# Tuning an antibody against a putative Se/S carrier domain

The target is a putative Se/S carrier protein-like domain-containing protein from Clostridiaceae. Its binding site spans strands and neighboring loops, mixing hydrophobic side chains, charged residues and accessible backbone.

Target sequence: MKGYYIITFINTYEAMKAEKEIINNNINAIVMPTPTYITKSCGISLKIEVDDYEKLSKLIDEKSFSFKNIYLKEEEGFSVIV

Starting antibody Fv: VH: QVQLVQSGAEVKKPGASVKVSCKGSGYTFTDFYIHWVRQAPGQRLEWIGEIDPKDGETKYNQKFKGRVTLTVDISASTAYMELSSLRSEDTAVYYCARTHKAAKYRPPFRIWGQGTLVTVSS VL: DVVMTQSPLSLPVTPGEPASISCRSSQSLQLNEYVNALNWYLQKPGQSPQLLIYGGSYRANGVPDRFSGSGSGTDFTLKISRVEAEDVGVYYCMQGLHDPLTFGQGTKVEIK

A model of the two together, with the target as the first chain:
């Protein structure tokens, strides 16, 4: 099973801003509920395919959007990346 | 299917060097860090260092700096740990382990090699 | 170096009874509100260590649900709700946040 990145946010407004910026840079972002296996609170997260991470990491380095954390989810479990 | 297979046991004299290999299979070798950990008889596990196979960048436990060298051969999907100026207290089982790369910490060691016993005796 | 202190160091148990192992870190291991850089490994006799719990409380794939991890910051606990014969071995906590990476002394769990 192919892994994916999960980007979490402080609030919905920041998630929507990040989604717009990410999509404007030709990265597929899928809105999803924040997974309960990571957090107990409700929230909106973005799912990014591993193939797009190189483009995403440029936006992170440039601070083009705000986020709380980035996780990598795979079959074996998850890791905190940023 | 993902596995790390290490080279066989070694017997060395004090002052010699040893080079242990760790071959990765079932995954893209350069996507993960390789760590080295040892365990002397009856002792706790002890981290030696890590290497990024993509560019050869290393970090060492200061305890071993100057005596340990971590390298990789990407074409062979193999990592190496060389420990020099061996002493009797270096007698231990040496493990390699694989982690995902992360910016602010080291993710868990999910995949370990089988271990390589290095015995240092006169 | 961050000191990881486990207790007890020896834990004889009767099969079917619960077991509890403490791990204390000399520095905080908290990464965020939910995740700590604290992992638990089991080393069965003659085997390499195997991951049981990562992130402080998250069970690794294939690990039975009788194993659970809890705690945050500097104090962590591994619990086995009903010990089985296959659970014997040495349990280690490990911190992954501060260089050098460090392990606890180990807790030897054995059947009495």
């Amino acid at each position: 099973m192919k892994g994916y990145y999960i980007i979490t946010f402080i609030n919905t407004y920041e998630a929507m801003k990040a989604e717009k910026e990410i999509i404007n840079n030709n990265i597929n972002a899928i809105v999803m509920p924040t997974p309960t296996y990571i957090t107990k609170s409700c929230g909106i997260s973005l799912k990014i395919e591993v193939d797009d991470y190189e483009k995403l990491s440029k936006l992170i380095d440039e601070k083009s959007f705000s986020f709380k954390n980035i996780y990598l989810k795979e079959e074996e479990g998850f890791s905190v990346i940023v | 299917q993902v596995q790390l297979v290490q080279s066989g046991a070694e017997v060395k004299k004090p002052g010699a060097s040893v080079k242990v290999s760790c071959k990765g299979s079932g995954y893209t070798f350069t996507d993960f860090y390789i760590h080295w950990v040892r365990q002397a008889p009856g002792q706790r596990l002890e981290w030696i260092g890590e290497i990024d196979p993509k560019d050869g960048e290393t970090k060492y436990n200061q305890k071993f700096k100057g005596r340990v060298t971590l390298t990789v051969d990407i074409s062979a999907s193999t990592a190496y740990m060389e420990l020099s100026s061996l002493r009797s207290e270096d007698t231990a089982v040496y493990y390699c382990a694989r982690t995902h790369k992360a910016a602010k910490y080291r993710p868990p060691f999910r995949i370990w090699g089988q271990g390589t016993l290095v015995t240092v005796s006169s | 170096d961050v000191v990881m202190t486990q207790s007890p160091l020896s834990l004889p148990v009767t099969p079917g009874e619960p077991a509890s192992i403490s791990c204390r870190s000399s520095q905080s291991l908290q990464l965020n509100e939910y995740v700590n850089a604290l992992n638990w490994y089991l080393q069965k006799p003659g085997q390499s260590p195997q991951l049981l719990i990562y992130g402080g409380s998250y069970r690794a794939n294939g690990v039975p649900d009788r194993f659970s991890g809890s705690g945050s910051g500097t104090d962590f606990t591994l619990k086995i709700s009903r010990v089985e014969a296959e659970d014997v071995g040495v349990y280690y906590c490990m911190q992954g946040l501060h260089d050098p990476l460090t392990f606890g002394q180990g807790t030897k769990v054995e059947i009495k």

Numbering runs sequentially along each chain, without an antibody numbering scheme. At the start, heavy CDR-H3 meets the target between L72 and I81, while the light chain shares that stretch and also reaches target I38, T39, K68, N69 and Y71. Every structure and every verdict on binding here is computed rather than measured.

## Trial 1

Should light Y34D + Y58H + N61S be made, recognition is predicted to stay about the same. In CDR-L1, light D34 trades contact with target I38 for a hydrogen bond to T39. In CDR-L2, light H58 bonds to the backbone of target Y37 instead of I38, and light S61 still touches target E76. The starting design remains the current lead.

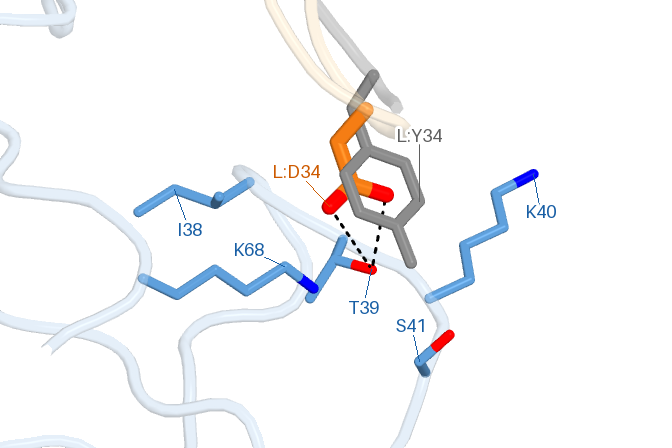
Light Y34D, with the old side chain in gray, the new in orange, and target I38, T39, K40, S41 and K68 in blue. Each close-up shows one of several predicted models, with close polar atoms joined by dashes; some don't hold up in repeat predictions, and the text doesn't count them.

## Trial 2

Variant heavy A102G + light Y58H is modelled as a weaker binder. Glycine removes the CDR-H3 methyl group beside target I81 and may loosen the loop, while histidine shortens the reach toward target I38. No reliable pose emerges to apportion the blame, and neither mutation is kept.

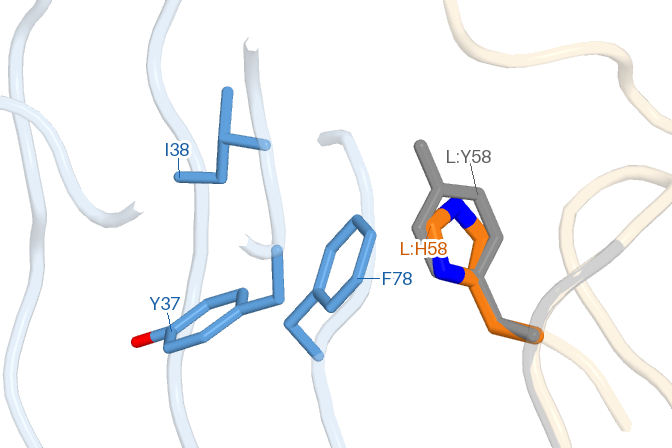
Light Y58H beside target Y37, I38 and F78.

## Trial 3

If the current lead takes heavy P107H + R110S, it is expected to bind far less strongly. In CDR-H3, the proline rests on target S79 and the arginine hydrogen-bonds to the backbone of target E76 and F78. The new pose is uncertain, but histidine lacks proline's rigidity and serine has little reach.

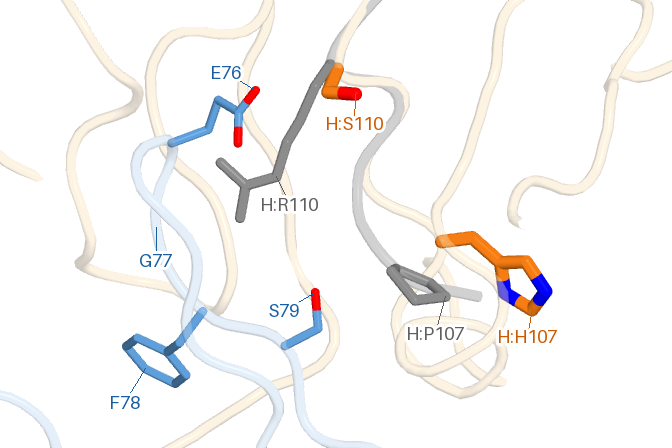
Heavy P107H + R110S, laid onto the earlier pose, near target E76 through S79.

## Trial 4

Following heavy R110F + light Y34D, predicted binding is greatly enhanced. Heavy F110 gives up arginine's backbone hydrogen bonds and lies against target E76 and G77, where glycine's lack of a side chain may leave room for a ring. Light D34 again hydrogen-bonds to target T39.

Elsewhere, heavy R98 gains a salt bridge to target E76 and light N61 bonds to the backbone of target E75, while CDR-H3 loses contacts with target E74 and I81. Neither mutation is tested alone, and both enter the current lead.

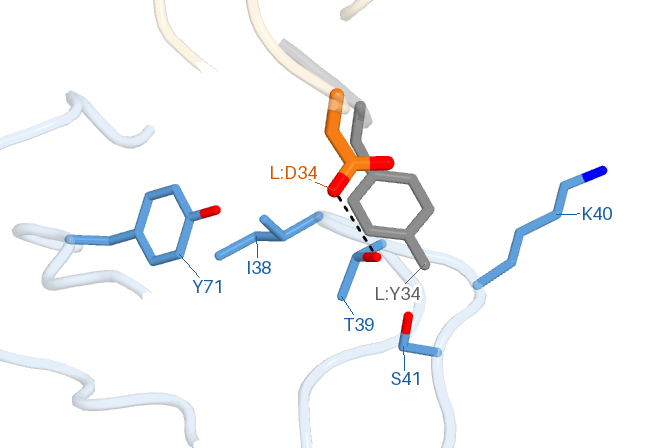
Light Y34D among target I38, T39, K40, S41 and Y71.

## Trial 5

The prediction for light L31H + Y58F: a large setback. Light L31 in CDR-L1 covers target V80, a hydrophobic contact that polar histidine may serve poorly. Phenylalanine keeps the ring of light Y58 but cannot supply its hydrogen bond to target I38. Both explanations are inferences, since the variant cannot be placed reliably.

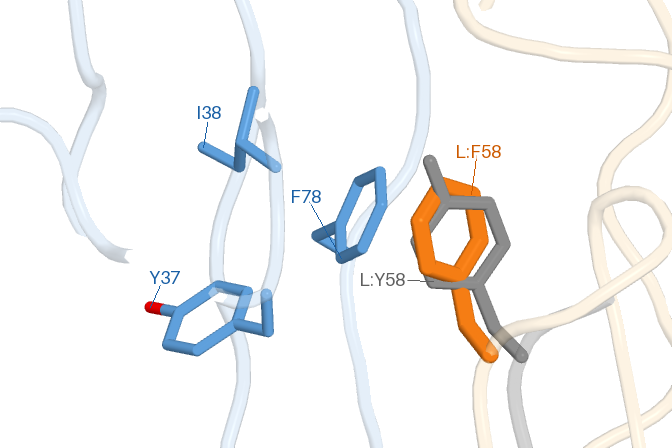
Light Y58F with target Y37, I38 and F78.

## Trial 6

For mutant heavy F32W + F110Y, computed binding is sharply diminished. Heavy W32 in CDR-H1 still touches target E74, while heavy Y110 keeps target E76 but loses G77. Light L31 also leaves target V80, and light Y58 shifts its backbone bond from target I38 to Y37. The added bulk may nudge the whole interface.

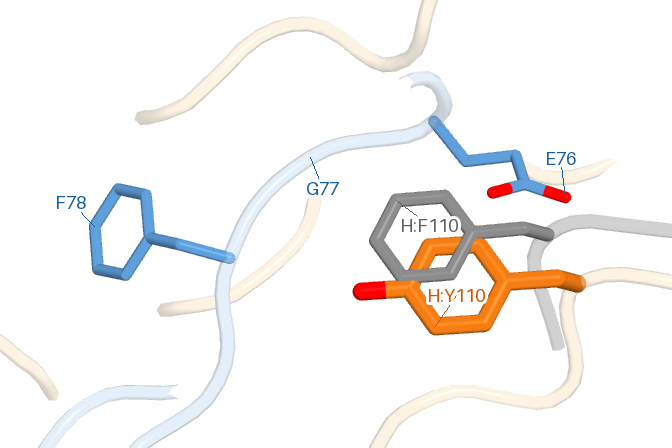
Heavy F110Y next to target E76, G77 and F78.

## Trial 7

Should light E33D + Y58D be made, recognition is predicted to deteriorate badly. Light E33 forms a salt bridge with target K68, which the shorter aspartate may struggle to reach. Light D58 has no ring to cover target Y37, I38 and F78. The resulting contacts are uncertain.

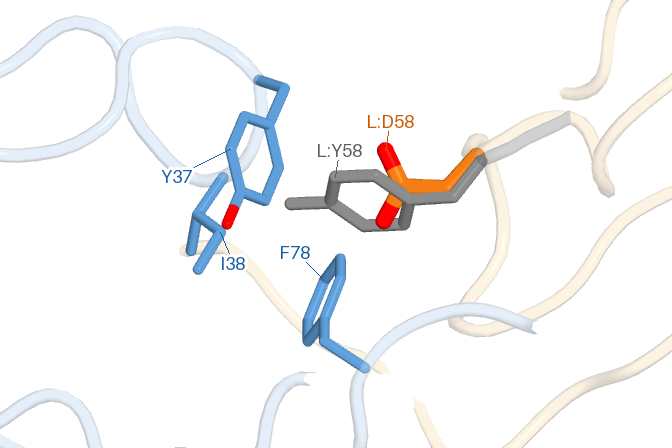
Light Y58D, superimposed on the earlier pose, near target Y37, I38 and F78.

## Trial 8

Variant heavy I111F + light D34L + light Y58R is modelled as a severely compromised binder, with no dependable pose. Heavy I111, which touches target E76, grows bulkier. Leucine cannot reproduce aspartate's hydrogen bond to target T39, and arginine would bring charge to the largely hydrophobic patch around target I38.

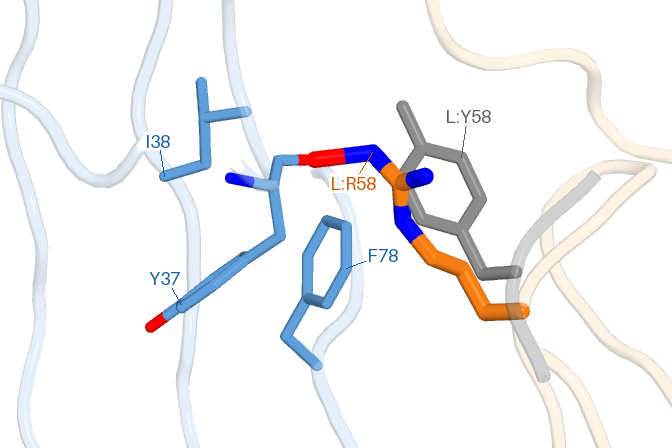
Light Y58R alongside target Y37, I38 and F78.

## Trial 9

If edited by heavy F110V + heavy I111V + light L31D, the antibody is expected to bind much more weakly. The valines offer less surface around target E76 and G77, and aspartate puts a charge where leucine meets target V80. Either could hurt, though the bound arrangement is unresolved.

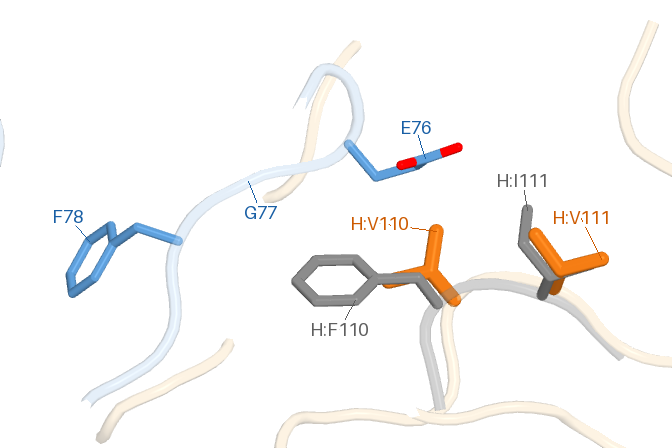
Heavy F110V + I111V, laid onto the earlier pose, by target E76, G77 and F78.

## Trial 10

Following heavy P107M + light E33D + light Y54A, predicted binding falls steeply. Light Y54, a framework residue, rests against target F78 and hydrogen-bonds to its backbone, roles alanine is ill equipped to fill. The proline at target S79 and the glutamate at target K68 go too, and no trustworthy pose separates the effects.

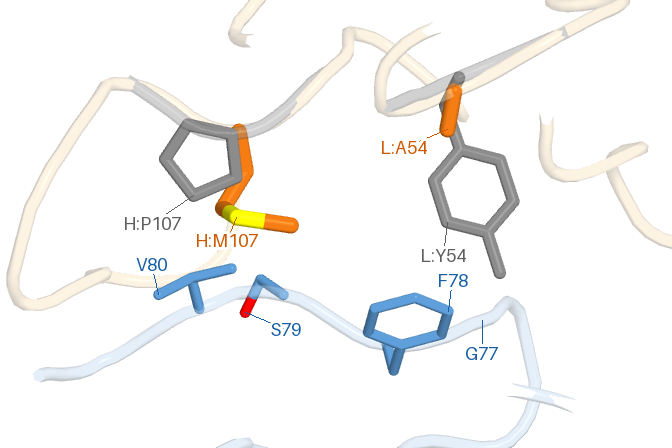
Heavy P107M + light Y54A, overlaid on the earlier pose, with target G77 through V80.

## Trial 11

The prediction for heavy A103Y + light D34T + light Y54M: a major setback, in a different pose. Heavy A103 only grazes target I81, whereas the tyrosine meets target S57, K58 and D61. Light T34 loses the bond to target T39, and light M54 sits on target S79 and V80 instead of F78. The new contacts apparently fail to compensate.

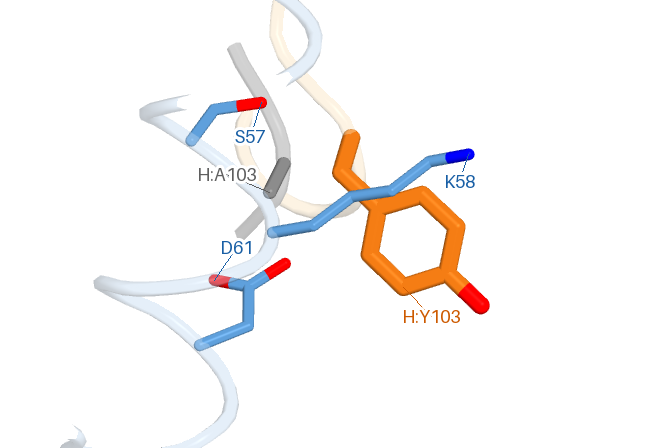
Heavy A103Y, with the old binder laid onto the new pose, near target S57, K58 and D61.

## Trial 12

For mutant heavy F32Y + heavy H100P + light N61S, computed binding is enhanced. Heavy Y32 keeps its ring on target E74 and adds a hydrogen bond, as a hydroxyl beside a carboxylate readily can. Heavy P100 retains contact with target L72 and may stiffen CDR-H3. Light S61 exchanges a bond to target E75 for backbone pairing with E76.

Heavy A103 also regains its backbone bond to target I81, although heavy R98 loses its salt bridge and heavy K104 leaves target V82. All three mutations join the current lead and share the credit.

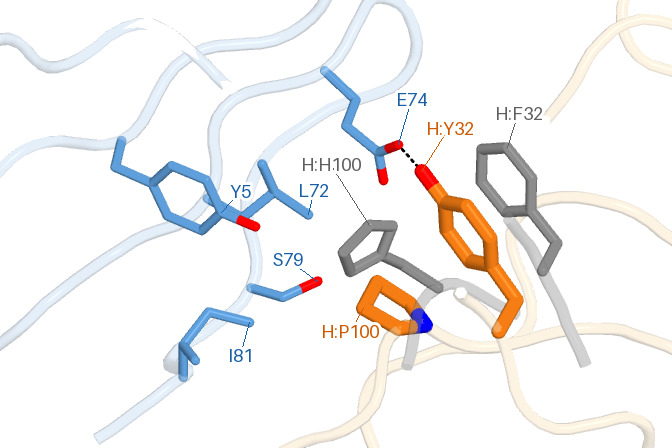
Heavy F32Y + H100P with target Y5, L72, E74, S79 and I81.

## Trial 13

Should heavy Y105M + light L31F + light Y58W be made, recognition is predicted to worsen greatly. Heavy M105 loses tyrosine's bond to the backbone of target V80 and hardly reaches that residue, though light F31 still covers it. Light W58 bonds to target Y37 but leaves I38. New salt bridges to target E76 and K68 seem insufficient to offset this.

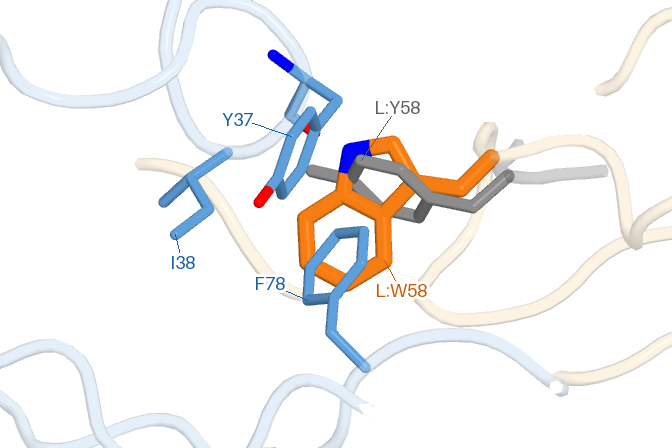
Light Y58W beside target Y37, I38 and F78.

## Trial 14

Variant heavy Y32H + P107T is modelled as a much poorer binder. Heavy H32 keeps the hydrogen bond to target E74 but not the packing, and heavy T107 only brushes target S79. Backbone pairing with target I81 and E76 disappears, suggesting a looser fit even though the heavy R98 salt bridge returns.

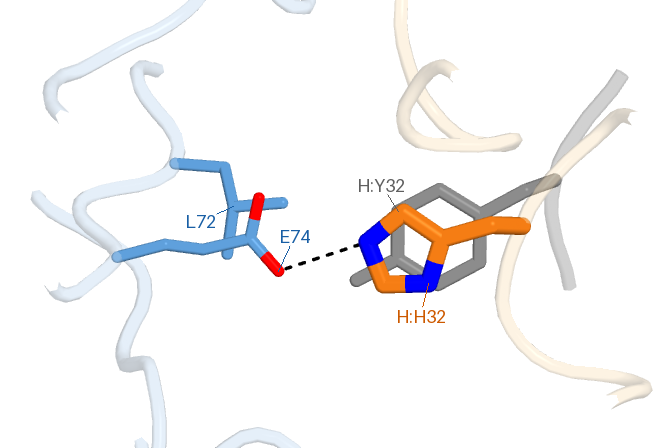
Heavy Y32H near target L72 and E74.

## Trial 15

If the current lead takes heavy P107V + heavy F110K + light Y58L, it is expected to bind far less strongly. The mutations remove the proline on target S79 and the aromatic rings on target G77 and I38. Lost shape complementarity is plausible, but the pose is too uncertain to confirm it.

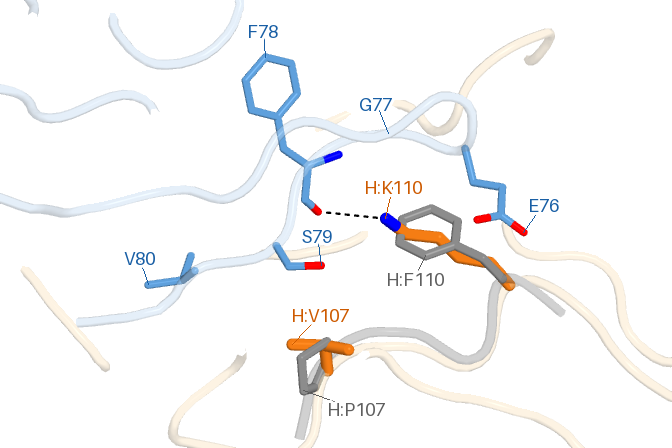
Heavy P107V + F110K, placed on the earlier pose, along target E76 through V80.

## What this target wants

The best design comes from trial 12 and is predicted to bind far better than the start. It carries heavy F32Y + H100P + R110F and light Y34D + N61S.

Final sequence: VH: QVQLVQSGAEVKKPGASVKVSCKGSGYTFTDYYIHWVRQAPGQRLEWIGEIDPKDGETKYNQKFKGRVTLTVDISASTAYMELSSLRSEDTAVYYCARTPKAAKYRPPFFIWGQGTLVTVSS VL: DVVMTQSPLSLPVTPGEPASISCRSSQSLQLNEDVNALNWYLQKPGQSPQLLIYGGSYRASGVPDRFSGSGSGTDFTLKISRVEAEDVGVYYCMQGLHDPLTFGQGTKVEIK

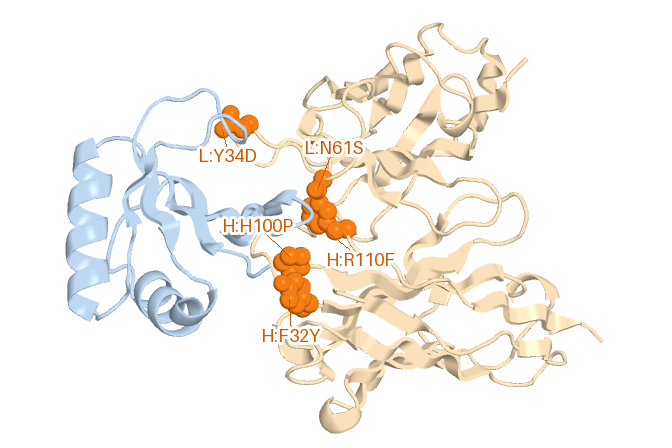
The final complex, with the target pale blue, the binder pale orange, and side chains that differ from the start as orange spheres.

The predictions favor aromatic packing combined with hydrogen bonds to the target's backbone. Heavy Y105, light Y54 and light Y58 do both, at target V80, F78 and I38 respectively. Around the acidic loop, the preferred design sets heavy F110 on target E76 and G77, and heavy Y32 on target E74.

Compact residues fill in: heavy P100 and P107 on target L72 and S79, with heavy A103 and light S61 pairing with the backbone of target I81 and E76. In CDR-L1, hydrophobic light L31 and V35 cover target V80, while polar light N32, E33 and D34 meet target N69, K68 and T39.

The predictions discourage replacing heavy P107, removing the interface's aromatic rings, shortening light E33, or putting charge against target V80 and I38. Extra salt bridges alone do not signal a better design. Because every trial combines mutations, these preferences are firmer as a pattern than at any single position.